Designing a minibinder for a putative pterin-4-alpha-carbinolamine dehydratase

The target is a putative bacterial pterin-4-alpha-carbinolamine dehydratase.

Target sequence: MDRLRRRAYAWSMDIPEGWTLSEDGKALTRTLRLADFSEAFALLSRVALHAEKVDHHPEFTSVWNRIDFRLTSHDAGGVTRRDIALAEAINQLAS

Starting minibinder: DEEERMRMRMPAASSSEEWRARFIEELAAAGLGAEAIYEEQGKSREERERLAEELLAPADALSRSIQGRYEELREFQEAAREFGAR

Backbone model:
């Protein structure tokens, strides 16, 4: 079945802790709730500096202490190892 | 809604430069929204100024860091191009 191959491929990339594949399988998503606005603002600033360093940027929405991240590689039409690496980096910056 | 004034939204961008410019705008707008909320909560002028400085300093530092890196890279590329033309 073609579905087994697609699922095995996604699972073989070891989705970082706290992240989920989107329903269409094309993005990694995570919602974070920080202690307050200052903490969310600080995290997003650190993520932006990292994204510039590696030239790979997330999509996100942030309201007060909540951040909804969405990581995908538009040139590949889905999740790549660059998205996995960015998710791992966000986890480290949020810790 | 108070939380809406602190909203930041970063959609997909066609280039790193577009993403960066949008992020700097969103970061600045969120900081101003936060200051307005603090004023409505009755925080003193001195306290609001301190909080504003704390919120806006990362955006200013990010803008300087990114712009400085681009200028240095551009200058380095120019020098390398002239040198490597041999």
């Amino acid at each position: 079945m073609d579905r087994l191959r697609r699922r095995a491929y996604a699972w073989s990339m070891d989705i970082p802790e706290g992240w989920t594949l989107s329903e269409d399988g094309k993005a990694l998503t995570r919602t974070l709730r920080l202690a307050d606005f200052s903490e969310a603002f600080a995290l997003l600033s650190r993520v932006a500096l990292h994204a510039e360093k590696v030239d790979h940027h997330p999509e996100f929405t942030s309201v007060w202490n909540r951040i909804d991240f969405r990581l995908t590689s538009h040139d590949a039409g889905g999740v790549t190892r660059r998205d996995i690496a960015l998710a791992e980096a966000i986890n480290q910056l949020a810790s | 809604d108070e939380e809406e004034r602190m909203r930041m939204r970063m959609p997909a961008a066609s280039s790193s430069e577009e993403w960066r410019a949008r992020f700097i705008e969103e970061l600045a707008a969120a900081g101003l929204g936060a200051e307005a909320i603090y004023e409505e909560q009755g925080k003193s002028r001195e306290e609001r100024e301190r909080l504003a400085e704390e919120l806006l300093a990362p955006a200013d530092a990010l803008s300087r860091s990114i712009q400085g890196r681009y200028e240095e890279l551009r200058e380095f590329q120019e020098a390398a191009r002239e040198f490597g033309a041999r």

Nothing here has been measured: all structures and all effects on binding are a model's predictions.

1. The binder's strand residue M8 lies against target L44, F60 and S62, pairing with the S62 backbone, while R9 grazes target F60 and T61. What is the predicted outcome of M8N with R9M? A large reduction in binding, so the starting design remains the baseline. The variant has no reliable placement on the target. Asparagine is short and polar, probably a poor partner for leucine and phenylalanine, though R9M may contribute.

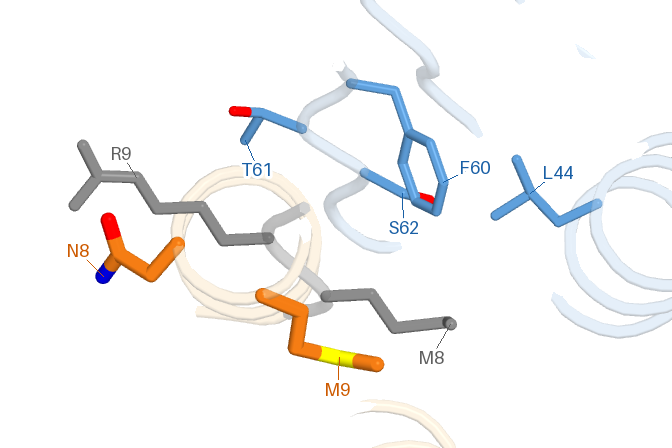
M8N and R9M overlaid on the baseline pose near target L44, F60, T61 and S62, with old side chains gray, new ones orange and target residues blue. Dashes in these pictures mark polar contacts in a single prediction; only those that persist from model to model count as bonds in the text.

2. In the binder's first helix, M6 touches target F37 and W64. Strand residue M10 pairs with target F60, and Q77 in the fourth helix has no lasting contact. Do M6Q, M10V and Q77F make a better, worse or equivalent binder? A far better one is predicted, and it becomes the baseline. Q6 meets target V63 and W64, hydrogen bonding to the W64 backbone. V10 keeps the pairing, F77 reaches target F41, and binder A34 and Y38 gain contact with W64. The extra bond, aromatic contact and valine's preference for strands could all help.

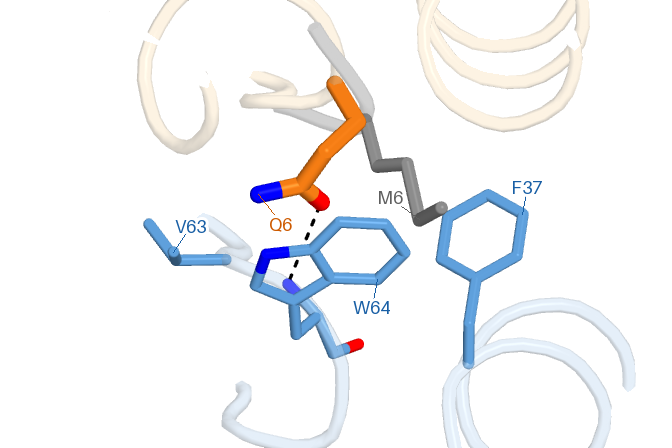
M6Q beside target F37, V63 and W64.

3. In the binder's third helix, L55 touches target S38 and F41, and P58 touches target A42; E35 in the second helix has no steady partner. Could E35M, L55Y and P58E cost the binder some grip? No, the predicted grip tightens greatly, and all three enter the baseline. Y55 adds target F37 and a hydrogen bond to S38. E58 adds target F41 and a salt bridge to R46, while M35 stays unengaged. Covering nonpolar surface while satisfying nearby polar groups probably explains the gain, and removing proline may steady the helix.

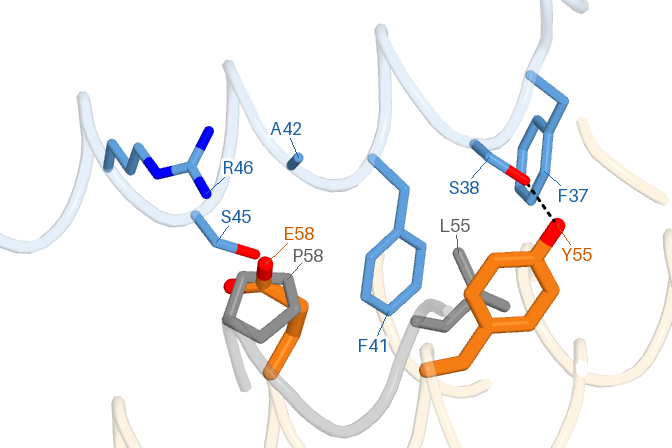
L55Y and P58E with target F37, S38, F41, A42, S45 and R46.

4. Binder V10 pairs with target F60. W19, in the second helix, rests against target A48, H57 and P58 and hydrogen bonds to the P58 backbone. Do V10L and W19V compromise binding? Yes, severely in the prediction, and the baseline stands. No convincing complex emerges. Valine has neither tryptophan's broad ring nor its side-chain hydrogen bond donor, which makes W19V the likelier cause.

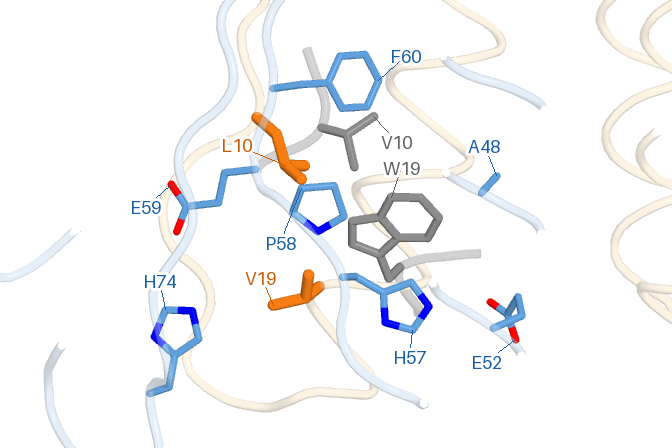
W19V and V10L near target A48, H57, P58 and F60.

5. Along the binder's second helix, F23 contacts target L44, A48 and F60, and L27 contacts target F41. Is the F23Q, L27V variant a poorer binder than the baseline? Yes, it is predicted to be much poorer and is set aside. Its position on the target is uncertain. Glutamine brings a polar group to an oily patch, and valine shortens the reach toward F41, so either could be responsible.

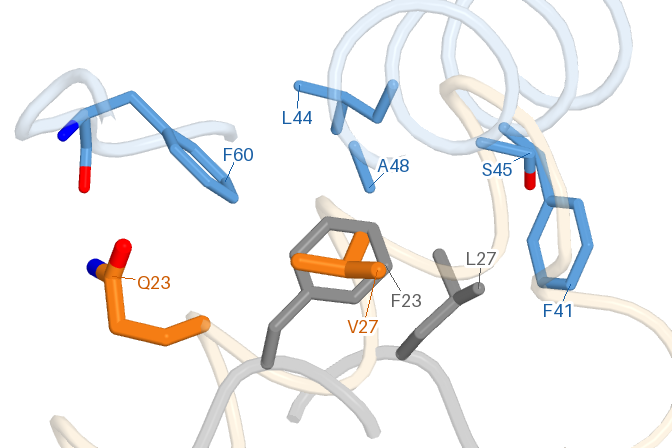
F23Q and L27V overlaid on the baseline pose near target F41, L44, A48 and F60.

6. Binder S16, in the second helix, brushes target E52, D55 and H57, while F23 covers target L44, A48 and F60. Would S16N with F23M improve affinity? No, predicted affinity drops, and neither is kept. N16 hydrogen bonds to target D55 and H57, and M23 retains all three partners, but binder M8 loses target F60. Flexible methionine may fill this patch less well than a ring, and hydrogen bonds that compete with water may offer little compensation.

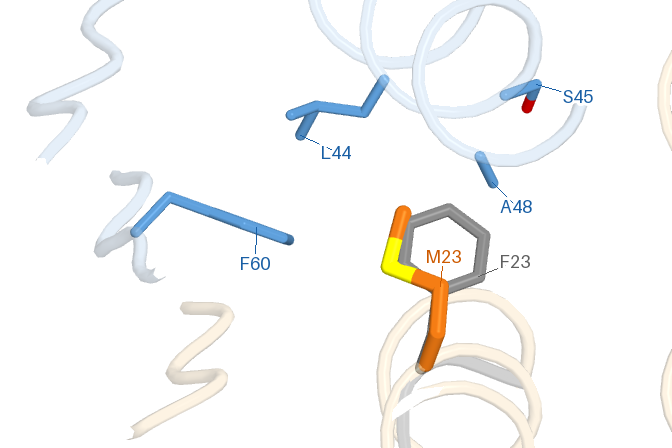
F23M beside target L44, S45, A48 and F60.

7. Binder R7, in the loop before the strand, touches target V63, and M8 sits against target L44, F60 and S62. What does the model expect from R7S with M8Y? A large reduction in binding, leaving the baseline unchanged. S7 has no lasting contact, and Y8 touches only target T61, without the backbone pairing to S62. Binder E3 and Q6 also lose target V63. Tyrosine may be too bulky for methionine's place, while serine offers V63 little surface.

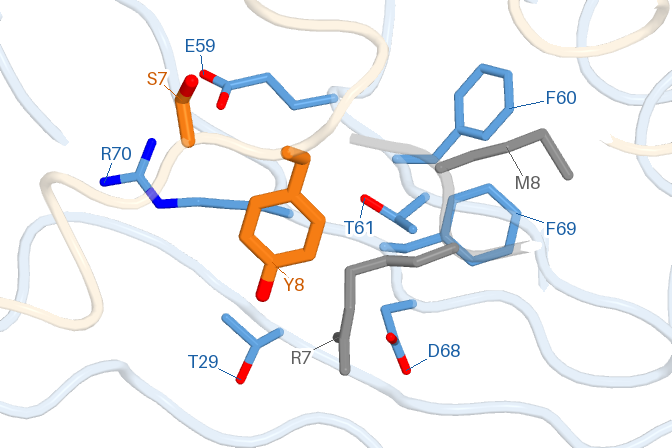
M8Y and R7S, with the old binder overlaid on the new pose, near target E59, F60 and T61.

8. Besides R7 at target V63 and M8 at target L44, F60 and S62, the binder has a loop residue, R69, forming a salt bridge with target E52. Are R7Y, M8D and R69N better, worse or equivalent as a set? Far worse by prediction, so they are dropped. The binder shifts, none of the new residues holds a contact, and binder Q6 loses its bond to target W64. Burying aspartate among nonpolar groups is costly and could explain the movement, although the lost salt bridge may matter too.

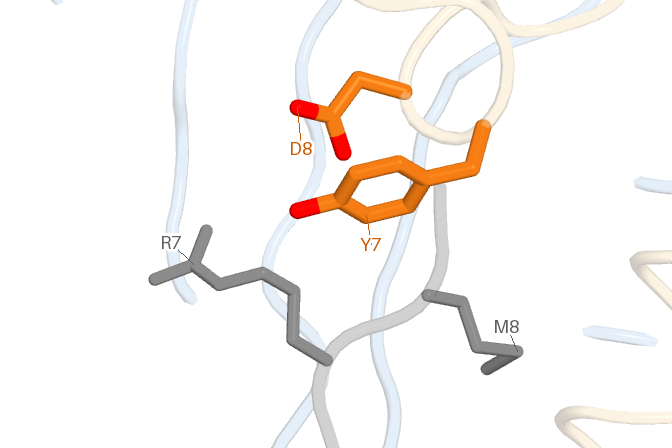
M8D and R7Y, with the old binder overlaid on the new pose and no target residue near enough to draw.

9. Binder L27 and E58 both touch target F41, and E58 also meets target A42 and forms a salt bridge with R46. Could L27A with E58P loosen the binder's hold? Yes, the modelled hold loosens greatly, and the baseline stays. A27 still touches F41, but binder P58 keeps only A42, and binder Y55 loses its hydrogen bond to target S38. This reverses one replacement from trial 3 and supports a role for E58, though alanine's smaller surface could share the blame.

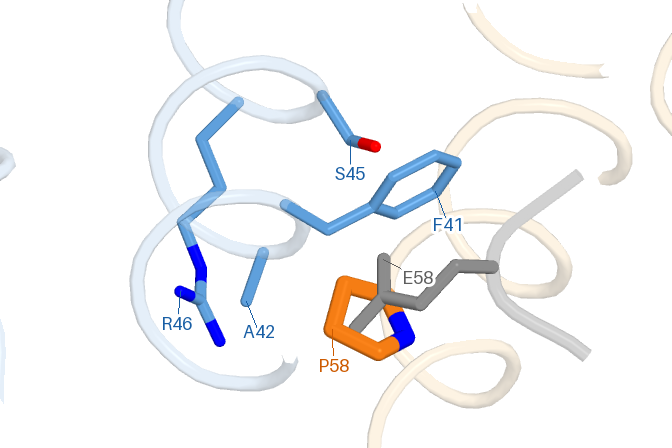
E58P beside target F41, A42, S45 and R46.

10. Binder F23 covers target L44, A48 and F60, Y38 in the second helix touches target W64, and E54 in the third skims target S38. Is binding compromised by F23H, Y38M and E54S? Yes, predicted binding falls sharply, and none is retained. The model finds no dependable arrangement. Histidine is aromatic but smaller and more polar than phenylalanine, so a ring alone may not suffice at position 23. Losing tyrosine beside W64 may also hurt.

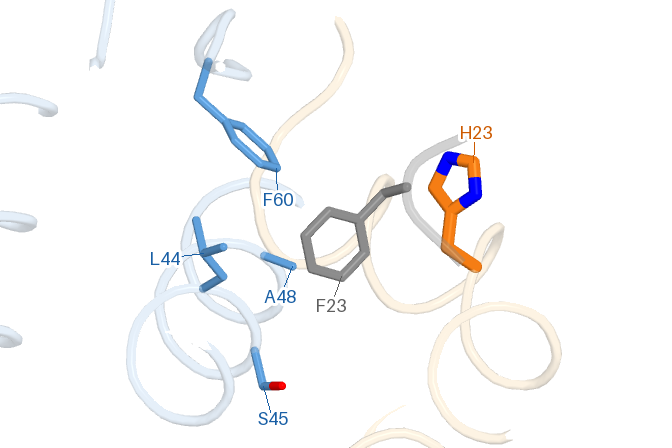
F23H overlaid on the baseline pose near target L44, S45, A48 and F60.

11. Binder loop residue P11 grazes target E59, R20 in the second helix forms a salt bridge with target E52, and L62 in the third touches target A48 and L49. Does the P11D, R20Y, L62S variant bind more poorly than the baseline? Yes, it is predicted to be poorer and is not adopted. D11 puts a negative charge near E59, Y20 touches A48 and E52 without a salt bridge, and S62 in the binder retains only L49. Repulsion and reduced nonpolar cover probably outweigh new hydrogen bonds from binder S16 to target E52 and H57.

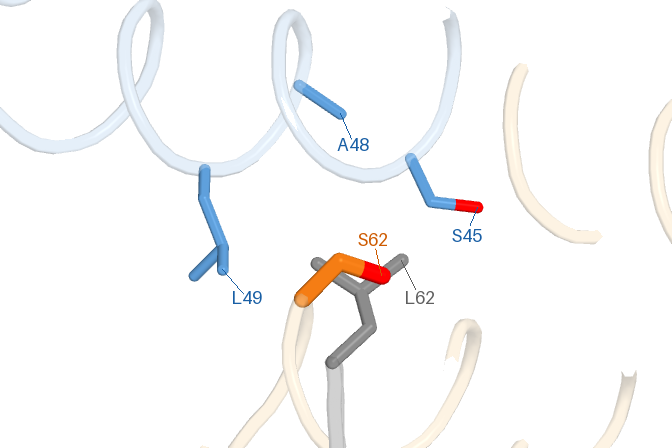
L62S beside target S45, A48 and L49.

12. On the binder's second helix, L27 meets target F41, A34 meets target F37 and W64, and Y38 also meets W64. Might L27E, A34V and Y38F raise affinity? No, computed affinity drops steeply, and the baseline holds. The variant cannot be placed with confidence. A charge against F41 is the most obvious liability, but valine may also crowd a space that suits alanine, and Y38F removes a hydroxyl.

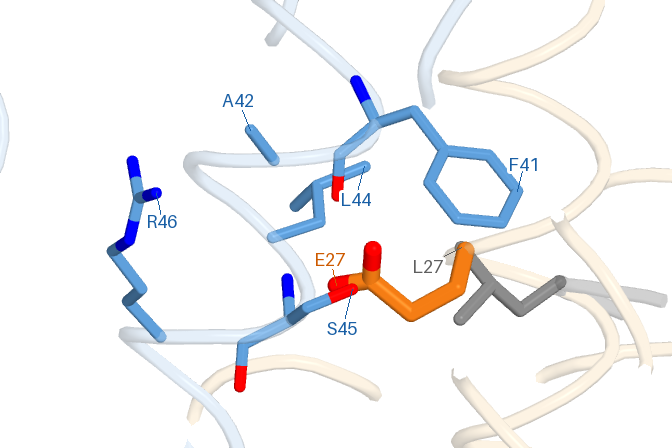
L27E overlaid on the baseline pose near target F41, A42, L44, S45 and R46.

13. S65, late in the binder's third helix, only brushes target L49, and E71 in the fourth has no steady contact. What is the expected effect of S65G with E71P on binding? An improvement, and this becomes the baseline. Neither new residue gains a partner, but binder M8 now reaches target F37, R20 lies against target E52, and F76 meets target F41. Direct contacts at the replaced positions do not explain the result. Glycine and proline may favor a turn between the helices that seats other residues better.

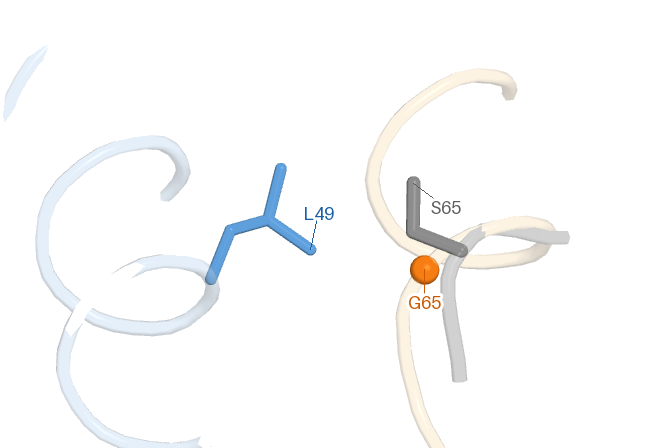
S65G beside target L49.

14. Binder strand residue R9 now touches target T61, and I37 in the second helix touches target W64. Is the design better, worse or equivalent with R9Y and I37L? Worse, the model predicts, so both are discarded. Y9 trades T61 for contact and a hydrogen bond with target E59, while binder A12 loses E59. L37 still meets W64. These small exchanges do not clearly explain the decline, though arginine's charge may suit the neighborhood of E59.

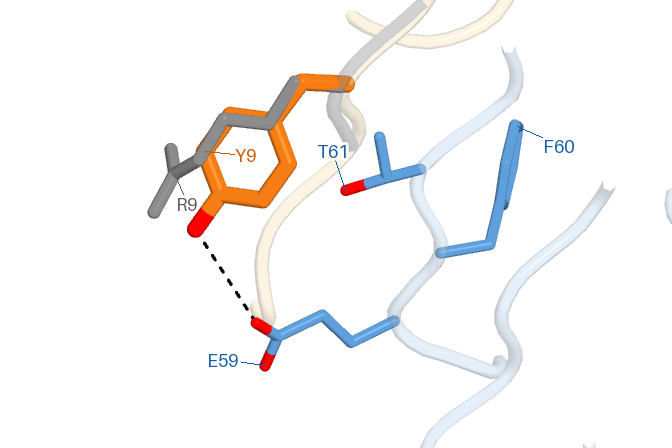
R9Y beside target E59, F60 and T61.

15. Binder Y38 rests on target W64, E54 lightly touches target S38, and L62 meets target L49. Could Y38K, E54R and L62Y weaken the grip? Yes, the predicted grip is far weaker, and the baseline is kept. No trustworthy binding geometry appears. Lysine removes a ring from beside W64, and tyrosine may be too large beside L49. Together with trial 11, this hints that position 62 prefers a medium-sized nonpolar side chain.

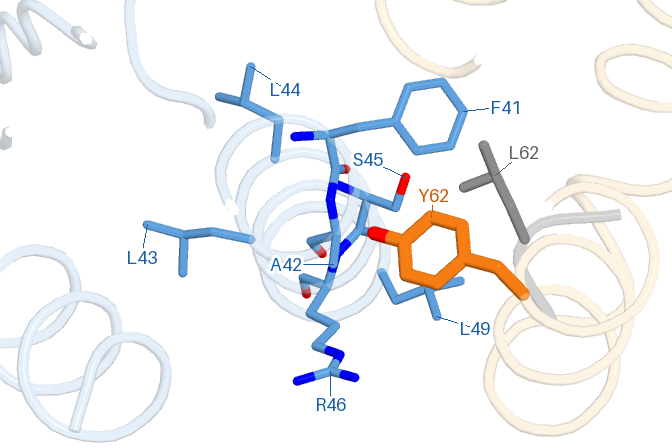
L62Y overlaid on the baseline pose near target S45, R46 and L49.

16. Binder R7 touches target V63, A34 touches target F37, and E58 lies against target F41 and A42 while bridging to R46. Do R7L, A34G and E58K undermine binding? Yes, heavily in the model, and they are not carried forward. The complex is left poorly defined. Lysine would replace attraction to R46 with repulsion, and glycine could both loosen the second helix and uncover F37. The share due to R7L is unknown.

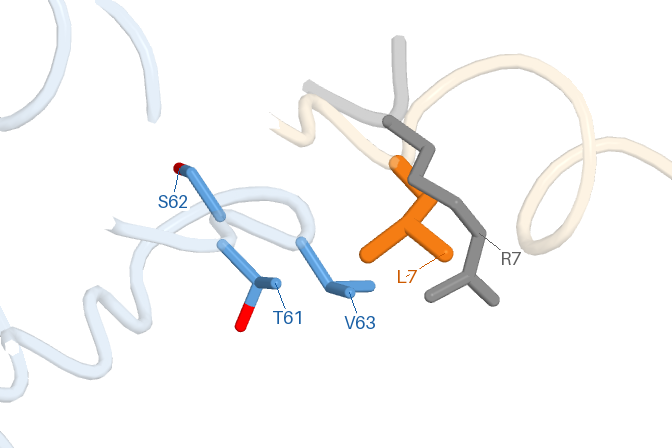
R7L beside target T61, S62 and V63.

17. E2 in the binder's first helix skims target W64, G31 in the second skims target F37 and F41, and E58 contacts target F41, A42 and R46. Is the E2L, G31Q, E58Y variant poorer than the baseline? Yes, a poorer binder is predicted, and the baseline remains. L2 has no steady partner, Q31 meets F41, and Y58 touches F41, A42 and target S45 but forms no salt bridge. The contacts gained in trial 13 disappear. Extra bulk near F41 may displace neighbors without making up for the lost charge pair.

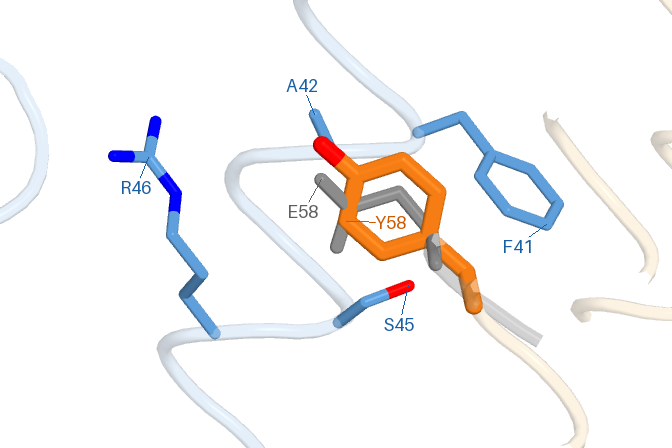
E58Y beside target F41, A42, S45 and R46.

18. Binder M8 contacts target F37, L44, F60 and S62, and loop residue I66 lies against target E52. Would M8F with I66N improve affinity? No, predicted affinity falls greatly, so neither is kept. F8 preserves the backbone pairing and all its partners except F37, while N66 still touches E52. Binder Q6 loses target V63, and R20 no longer lies against E52. A rigid ring may fit less well than methionine, but these modest changes do not fully explain so large a drop, and I66N may contribute.

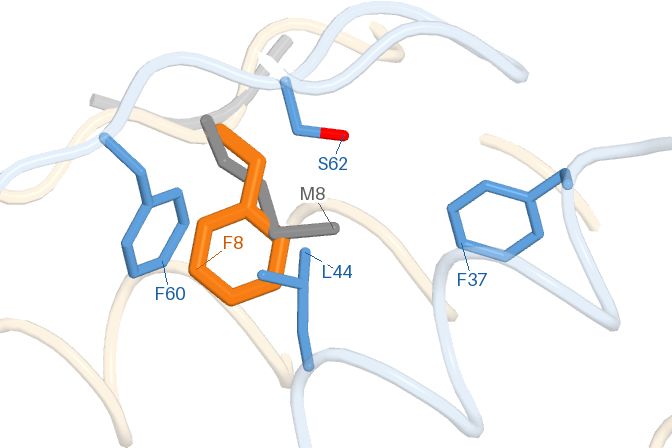
M8F beside target F37, L44, F60 and S62.

The best design is the baseline from trial 13, predicted to bind far better than the start. It carries M6Q, M10V, E35M, L55Y, P58E, S65G, E71P and Q77F.

Final sequence: DEEERQRMRVPAASSSEEWRARFIEELAAAGLGAMAIYEEQGKSREERERLAEEYLAEADALSRGIQGRYPELREFFEAAREFGAR

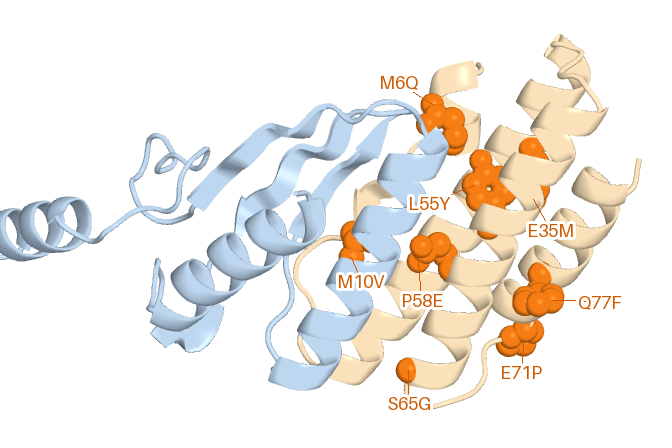
The final complex, with the target pale blue, the binder pale orange and side chains that differ from the start as orange spheres.

Because every trial combines replacements, the preferences at single positions are inferences. The predictions favor a short binder strand whose positions 8 and 10 pair with the backbone of target S62 and F60, with flexible, nonpolar methionine at 8 and valine at 10. Nearby, binder Q6 bonds to the backbone of target W64, and R7 covers target V63.

Across the target's helical face, the predictions favor well-fitted nonpolar side chains: binder W19 at target A48, H57 and P58; F23 at target L44, A48 and F60; L27 at target F41; small A34 at target F37; and L62 at target L49. Binder I37 and Y38 flank target W64, while Y55 covers target F37 and F41. Complementary charges border this surface, with binder E58 facing target R46 and binder R20 facing target E52. Away from direct contact, G65 and P71 are favored as a pair.

The predictions argue against polar or aromatic replacements at binder position 8, smaller or more polar residues at 19, 23 and 27, giving up the acid at 58, and placing an acid near target E59. Added hydrogen bonds at the edge do not appear to make up for a poorer nonpolar fit.